Mutations in a minibinder against Helicobacter acyl carrier protein

The target was acyl carrier protein from Helicobacter.

Target sequence: MENTIEKRIYRILSSVLDMCVDESTHICMENCEQWSSLAHIDIVMSVEEEFGICFKESDLASIVSQESLILKVQEILSHNKKAL

Starting binder sequence: SIRRALEAAEEREIRKLRSLMNQGAGLFKMAKASSSGKERKILSAELDKKLNEYWPTINFINEIKAALAALQ

This is the structural model for those sequences.
Amino acid sequence: MENTIEKRIYRILSSVLDMCVDESTHICMENCEQWSSLAHIDIVMSVEEEFGICFKESDLASIVSQESLILKVQEILSHNKKAL
Amino acid sequence: SIRRALEAAEEREIRKLRSLMNQGAGLFKMAKASSSGKERKILSAELDKKLNEYWPTINFINEIKAALAALQ
Repeated sequence: MENTIEKRIYRILSSVLDMCVDESTHICMENCEQWSSLAHIDIVMSVEEEFGICFKESDLASIVSQESLILKVQEILSHNKKAL
Repeated sequence: SIRRALEAAEEREIRKLRSLMNQGAGLFKMAKASSSGKERKILSAELDKKLNEYWPTINFINEIKAALAALQ
């Protein structure tokens, strides 16, 4: 089974939020009580560690849902490959 | 100009958000590592102060971004 970017992010989200997160859950800070301010901090830092990336400070406020998190990680990893 | 003022406000609030995040993560780690119930209460209270500012700062940044987009 391949460990895609999405599946790795779902694993982090499931661990931090103590719930099952997958492509069908569509969770965000507005619809998920477990996604508190503290959880947001934990998620961001855990994803940075998992993928070896650093979110731009300008992007932190836009990372508010499982979809926006996935898209931003994909964008950063794609950009890092081109920067060489 | 209104654009310059909004851009300066956005930059300021973005720096504040990263600072709140770093302080919150540090306080959380210290509270988890503490074996003293008294120390954990103190650290948790400090953490709550940072977290009370965190969400409003995110909302404000997004409001500024929306205002900048409306100027285009």

Every structure and effect reported here came from computational prediction, not measurement.

For the variant with glutamate in place of the binder's Ala70, predicted affinity held about steady. Neither side chain made a lasting contact with the target from this spot near the end of helix 2, which probably explained why the added charge mattered so little. The starting design remained the incumbent, the best design so far.

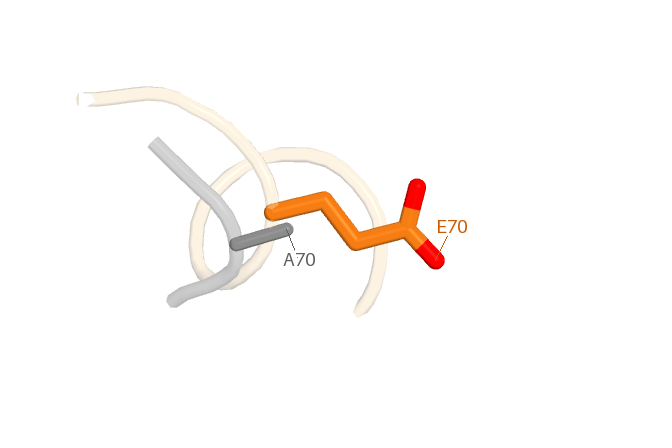
Glutamate (orange) in place of Ala70 (gray), with no target residue, otherwise shown in blue, near enough to draw. Each close-up shows one of several predicted models, with close polar atoms joined by dashes; the discussion ignores those that don't recur across predictions.

Putting tyrosine in place of Met21, on helix 1, raised predicted affinity greatly. Methionine had rested against the target's Ile41, Val44 and Leu60. Tyrosine kept those partners, reached the target's Met45 and formed a hydrogen bond to its Glu48. Elsewhere, the binder's Phe28 gained packing against target Asp42 and Met45, and its Arg18 gained a hydrogen bond to the backbone of target Lys56. An aromatic ring tipped with a hydroxyl seemed well suited to a greasy patch with an acid at its edge. This variant became the incumbent.

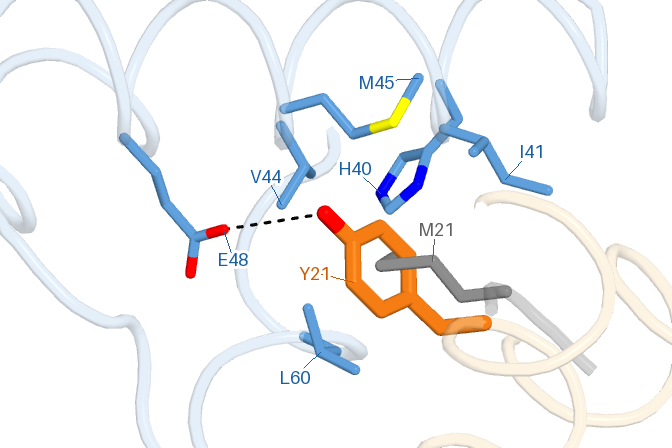
Tyrosine in place of Met21, with the target's Ile41, Val44, Met45, Glu48 and Leu60.

With serine in place of Leu17, modelled binding strength was far lower than the incumbent's. The leucine, on helix 1, had lain against the target's Leu60 and Ala61. The variant could not be placed reliably on the target, so its contacts were unknown, but a small polar group was probably a poor partner for those nonpolar residues. Leucine stayed.

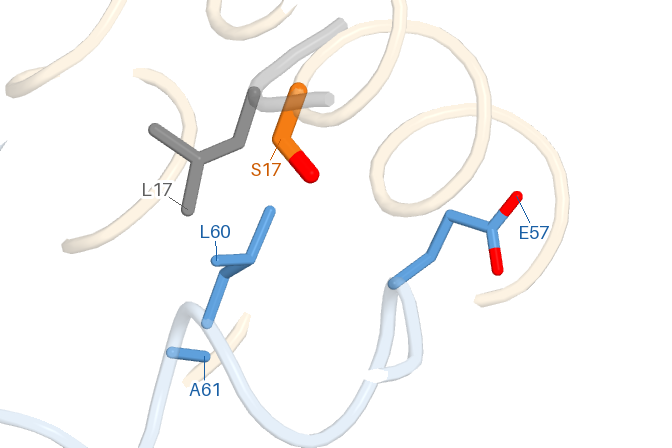
Serine in place of Leu17, beside the target's Glu57, Leu60 and Ala61.

The next mutation was leucine in place of Trp55, on helix 2, and predicted binding improved. Tryptophan had touched the target's Met29, with a backbone hydrogen bond to target Ser37. Leucine preserved both interactions and also settled against the target's Ser36, Ser37 and His40. The smaller side chain may have fitted this surface more easily than a rigid double ring. Leu55 joined Tyr21 in the incumbent.

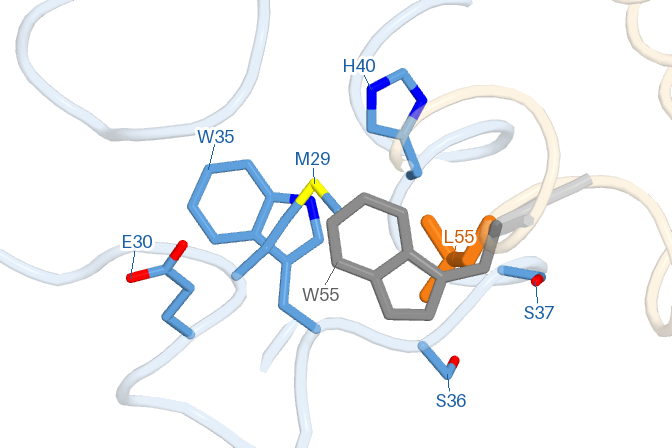
Leucine in place of Trp55, near the target's Met29, Ser36, Ser37 and His40.

Asparagine in place of the new Leu55 left computed affinity essentially flat. It retained the packing against target Met29 and Ser37 and the backbone hydrogen bond, but lost touch with Ser36 and His40. This suggested that leucine's advantage had owed more to shedding tryptophan's bulk than to those particular contacts. The incumbent kept leucine.

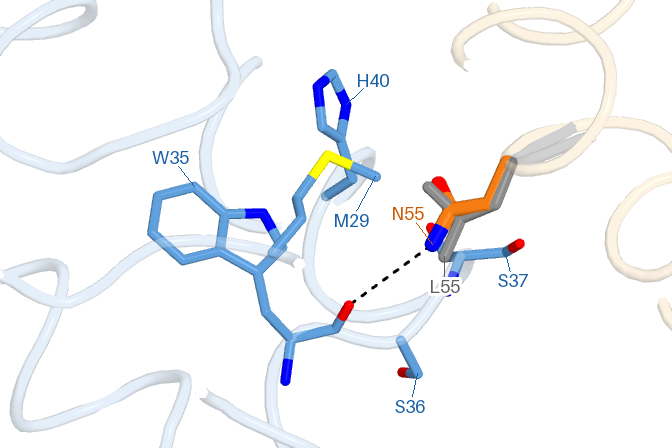
Asparagine in place of Leu55, near the target's Met29, Ser36, Ser37 and His40.

The variant with valine in place of Leu51 was predicted to be a worse binder than the incumbent. From helix 2, leucine had packed against the target's Ser37 and Leu38 and made a backbone hydrogen bond to Ser37. Valine held on to Ser37 but traded Leu38 for Ile41, while the binder's Leu47 picked up target Leu38. The shorter side chain apparently covered this patch less well, and it was not kept.

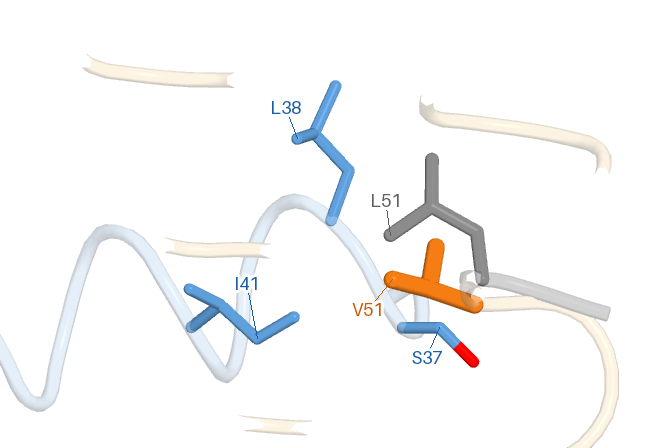
Valine in place of Leu51, with the target's Ser37, Leu38 and Ile41.

For the variant with valine in place of Arg15, expected affinity hardly moved. Both side chains only grazed the target's Glu57 from helix 1. Arginine can pair with glutamate, but this one made no salt bridge, so there was probably little to lose by removing its charge. The incumbent was unchanged.

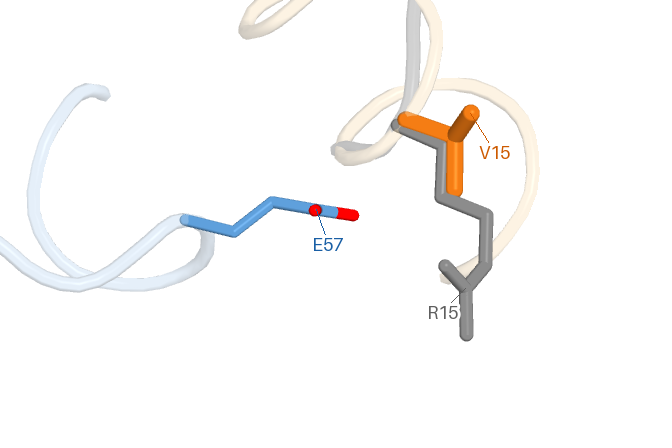
Valine in place of Arg15, beside the target's Glu57.

Introducing isoleucine in place of Ala25 lowered predicted affinity. Alanine, on helix 1, had sat against the target's Met45, whereas isoleucine merely brushed target Ile41. The binder's Tyr21 lost its own contact with Met45 too. The larger, branched side chain seemed to disturb a close fit, so added hydrophobic surface brought no added packing. Alanine was retained.

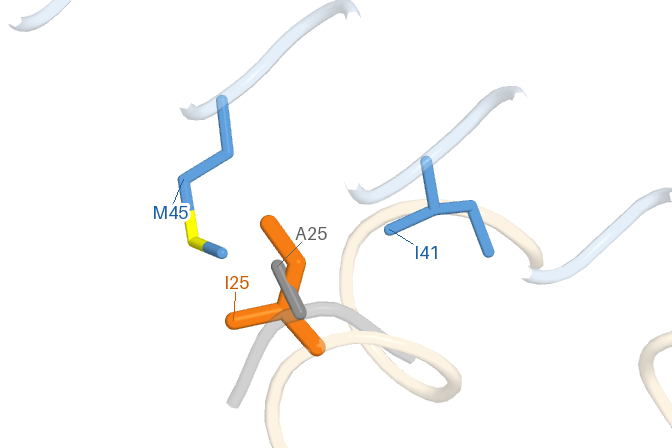
Isoleucine in place of Ala25, with the target's Ile41 and Met45.

With methionine back in place of Tyr21, computed binding strength fell far below the incumbent's. Methionine still met the target's Ile41, Val44 and Leu60, but the Met45 contact and the hydrogen bond to Glu48 disappeared. The binder's Phe28 also lost target Met45, and its Ile58 lost target Met29. A salt bridge returned between binder Arg18 and target Glu48 without making up the difference. Tyrosine stayed, now favored with either tryptophan or leucine at binder position 55.

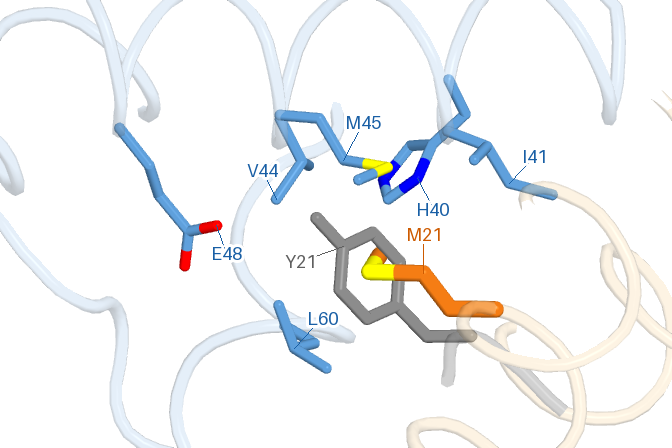
Methionine in place of Tyr21, with the target's Ile41, Val44, Met45, Glu48 and Leu60.

Next came asparagine in place of Leu51, and predicted binding worsened sharply. The contacts alone did not explain this, since asparagine touched the same target residues, Ser37 and Leu38, and kept the backbone hydrogen bond. One possibility was that its amide gave up contact with water beside Leu38 and got little in return. The mutation was dropped.

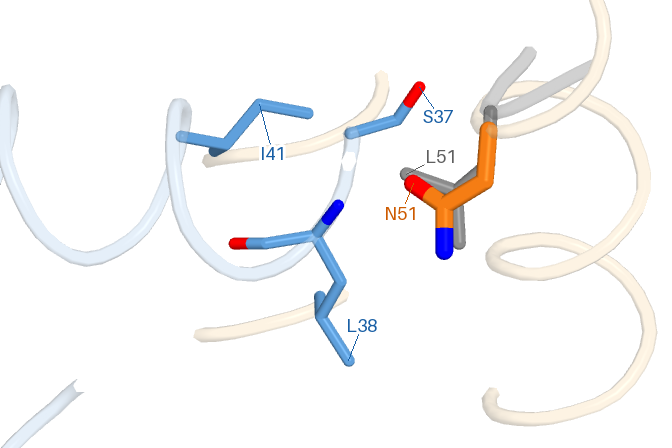
Asparagine in place of Leu51, with the target's Ser37, Leu38 and Ile41.

Glycine in place of Tyr54 sent computed affinity far down. This helix 2 tyrosine had covered the target's Ser37, His40 and Ile41 and formed a hydrogen bond to His40. No dependable bound arrangement emerged for the variant. Glycine removed both ring and hydroxyl, and its flexibility may also have loosened the helix. Tyr54 remained.

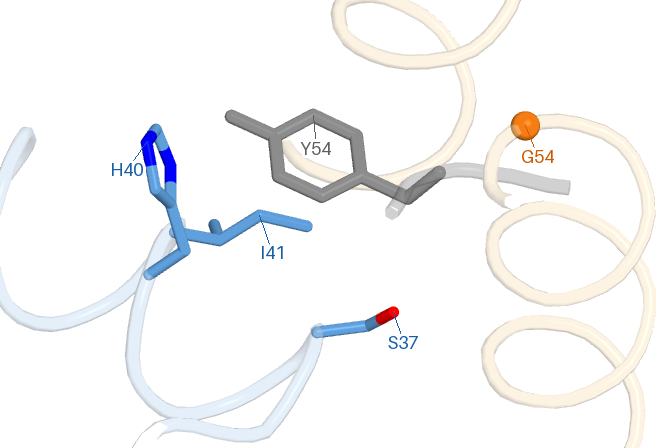
Glycine in place of Tyr54, laid onto the earlier design's pose, with the target's Ser37, His40 and Ile41.

The variant with glutamate in place of Ile58 was modelled as a far worse binder than the incumbent. Isoleucine, one turn along helix 2 from Tyr54, had contacted the target's Met29, His40 and Ala61. With glutamate, the binder's position on the target became uncertain. Burying a negative charge in a largely nonpolar site was a likely cost, and isoleucine was kept.

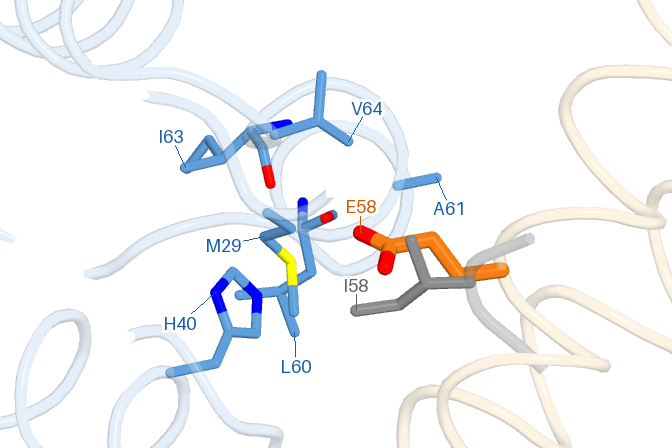
Glutamate in place of Ile58, among the target's Met29, His40, Leu60 and Ala61.

For the variant with tyrosine in place of Leu51, predicted affinity declined. The backbone hydrogen bond to target Ser37 survived, but the ring lay against Ile41 instead of Ser37 and Leu38, and the binder's Asp48 took up contact with target Leu38. With smaller, polar and larger replacements all faring worse, the position appeared to need both the shape and the nonpolar character of leucine, which stayed.

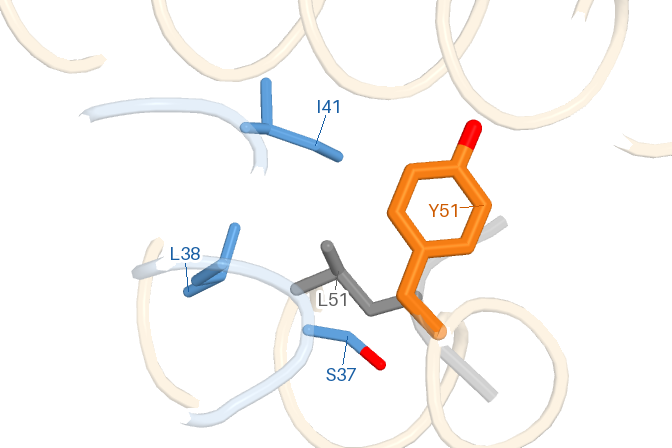
Tyrosine in place of Leu51, with the target's Ser37, Leu38 and Ile41.

Putting phenylalanine in place of Leu17 lowered expected affinity greatly. The ring kept the target's Leu60 and Ala61 and added His40, while binder Arg18 gained a salt bridge to target Glu57. On the other helix, however, the binder's Leu51 and Leu55 both lost their backbone hydrogen bonds to target Ser37, and Leu55 parted from target Ser36. The extra bulk may have shifted how helix 2 sat on the target. The incumbent stood.

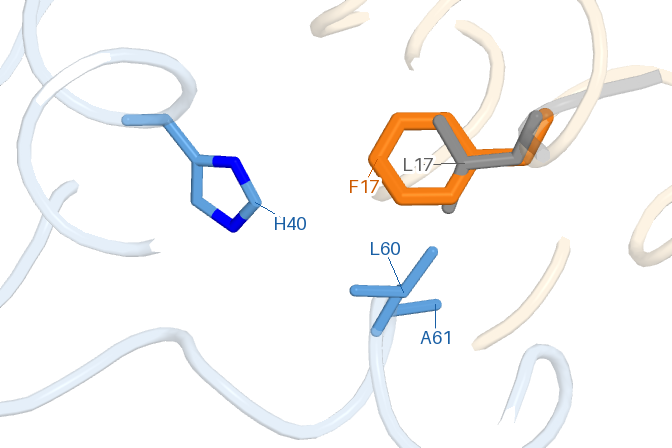
Phenylalanine in place of Leu17, with the target's His40, Leu60 and Ala61.

With histidine in place of Arg18, modelled binding strength was about level with the incumbent's. In the starting design this helix 1 arginine had formed a salt bridge with target Glu48, but in the incumbent it only leaned on target Glu57. Histidine did the same, consistent with the lack of change, and was not carried forward.

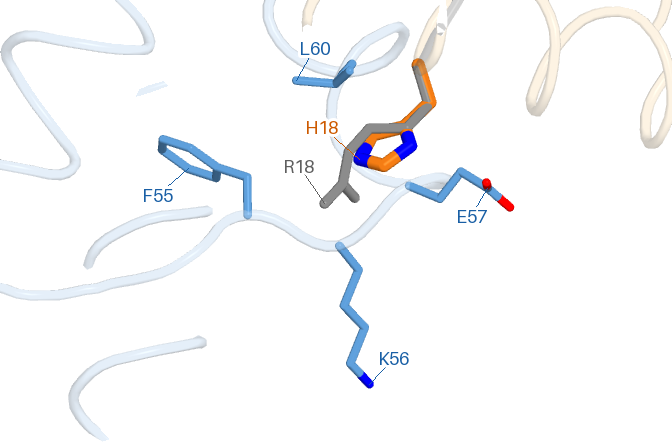
Histidine in place of Arg18, near the target's Phe55, Lys56, Glu57 and Leu60.

The next mutation was glycine in place of Leu17, and predicted binding worsened. Leucine's packing against target Leu60 and Ala61 dwindled to a faint touch on Leu60. The binder's Ile58 gained target Leu60 but lost Met29 and His40, perhaps shifting toward the vacant space. The contacts did not settle why glycine cost less than serine had. Leucine again stayed.

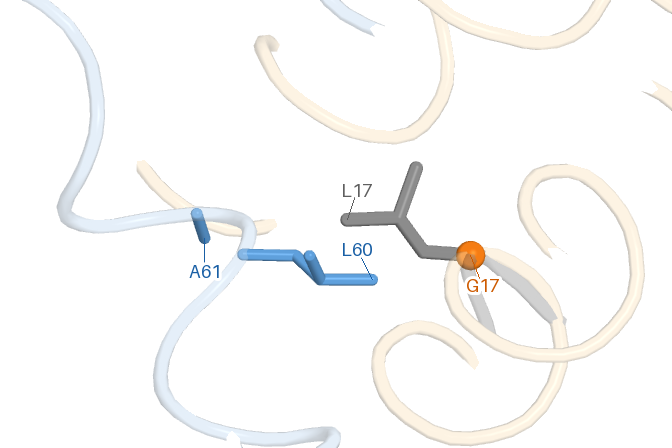
Glycine in place of Leu17, beside the target's Leu60 and Ala61.

The variant with glycine in place of Arg18 was predicted to be a better binder than the incumbent. Arginine had rested on target Glu57, while glycine only skimmed Glu57 and Leu60, and the binder's Ile58 lost target Met29. The contacts offered no clear reason for the gain. Since histidine had changed little, removing the side chain altogether may have relieved crowding. This variant became the incumbent.

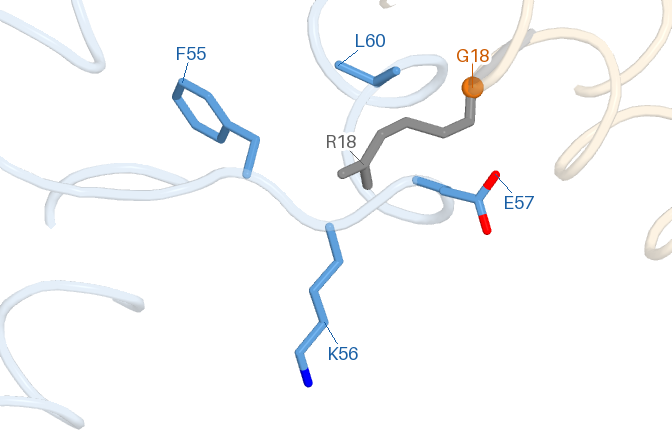
Glycine in place of Arg18, near the target's Phe55, Lys56, Glu57 and Leu60.

The best design overall carried glycine in place of Arg18, tyrosine in place of Met21 and leucine in place of Trp55. It was predicted to bind far better than the starting design, and its interface was modelled with confidence.

Final binder sequence: SIRRALEAAEEREIRKLGSLYNQGAGLFKMAKASSSGKERKILSAELDKKLNEYLPTINFINEIKAALAALQ

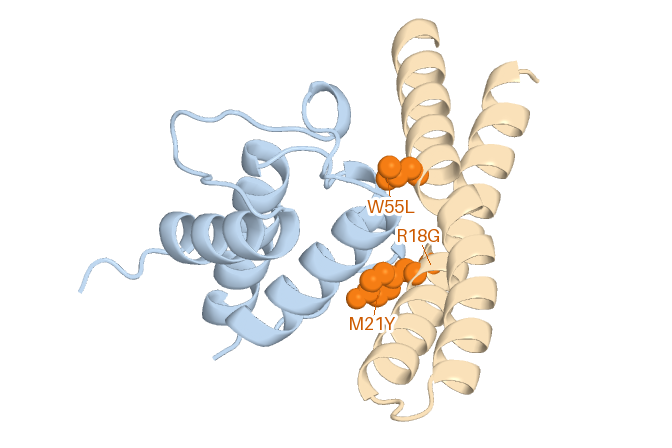
The whole final complex, with the target in pale blue, the binder in pale orange and the side chains that differ from the start as orange spheres.

Against this target, the predictions favored closely fitted nonpolar side chains and tyrosines that could both pack and form hydrogen bonds. On helix 1, that meant Tyr21 across the target's Ile41, Val44, Met45 and Leu60 with a bond to Glu48, Leu17 against target Leu60 and Ala61, and a small Ala25 beside target Met45. On helix 2, it meant Leu51 against target Ser37 and Leu38, Tyr54 bonded to target His40, and Ile58 against target His40 and Ala61. The binder's Ile14, Phe28, Lys29, Ile61 and Asn62 also met the target but were never varied.

The predictions left more freedom elsewhere in the binder. Position 55 did about as well with asparagine as with leucine, which beat tryptophan, position 18 did best with glycine, and the mutations at 15 and 70 made little difference. They argued against extra bulk at 17, 25 or 51, against trimming the side chains at 17, 51 or 54, against methionine at 21, and against polar or charged replacements for Leu17, Leu51 and Ile58.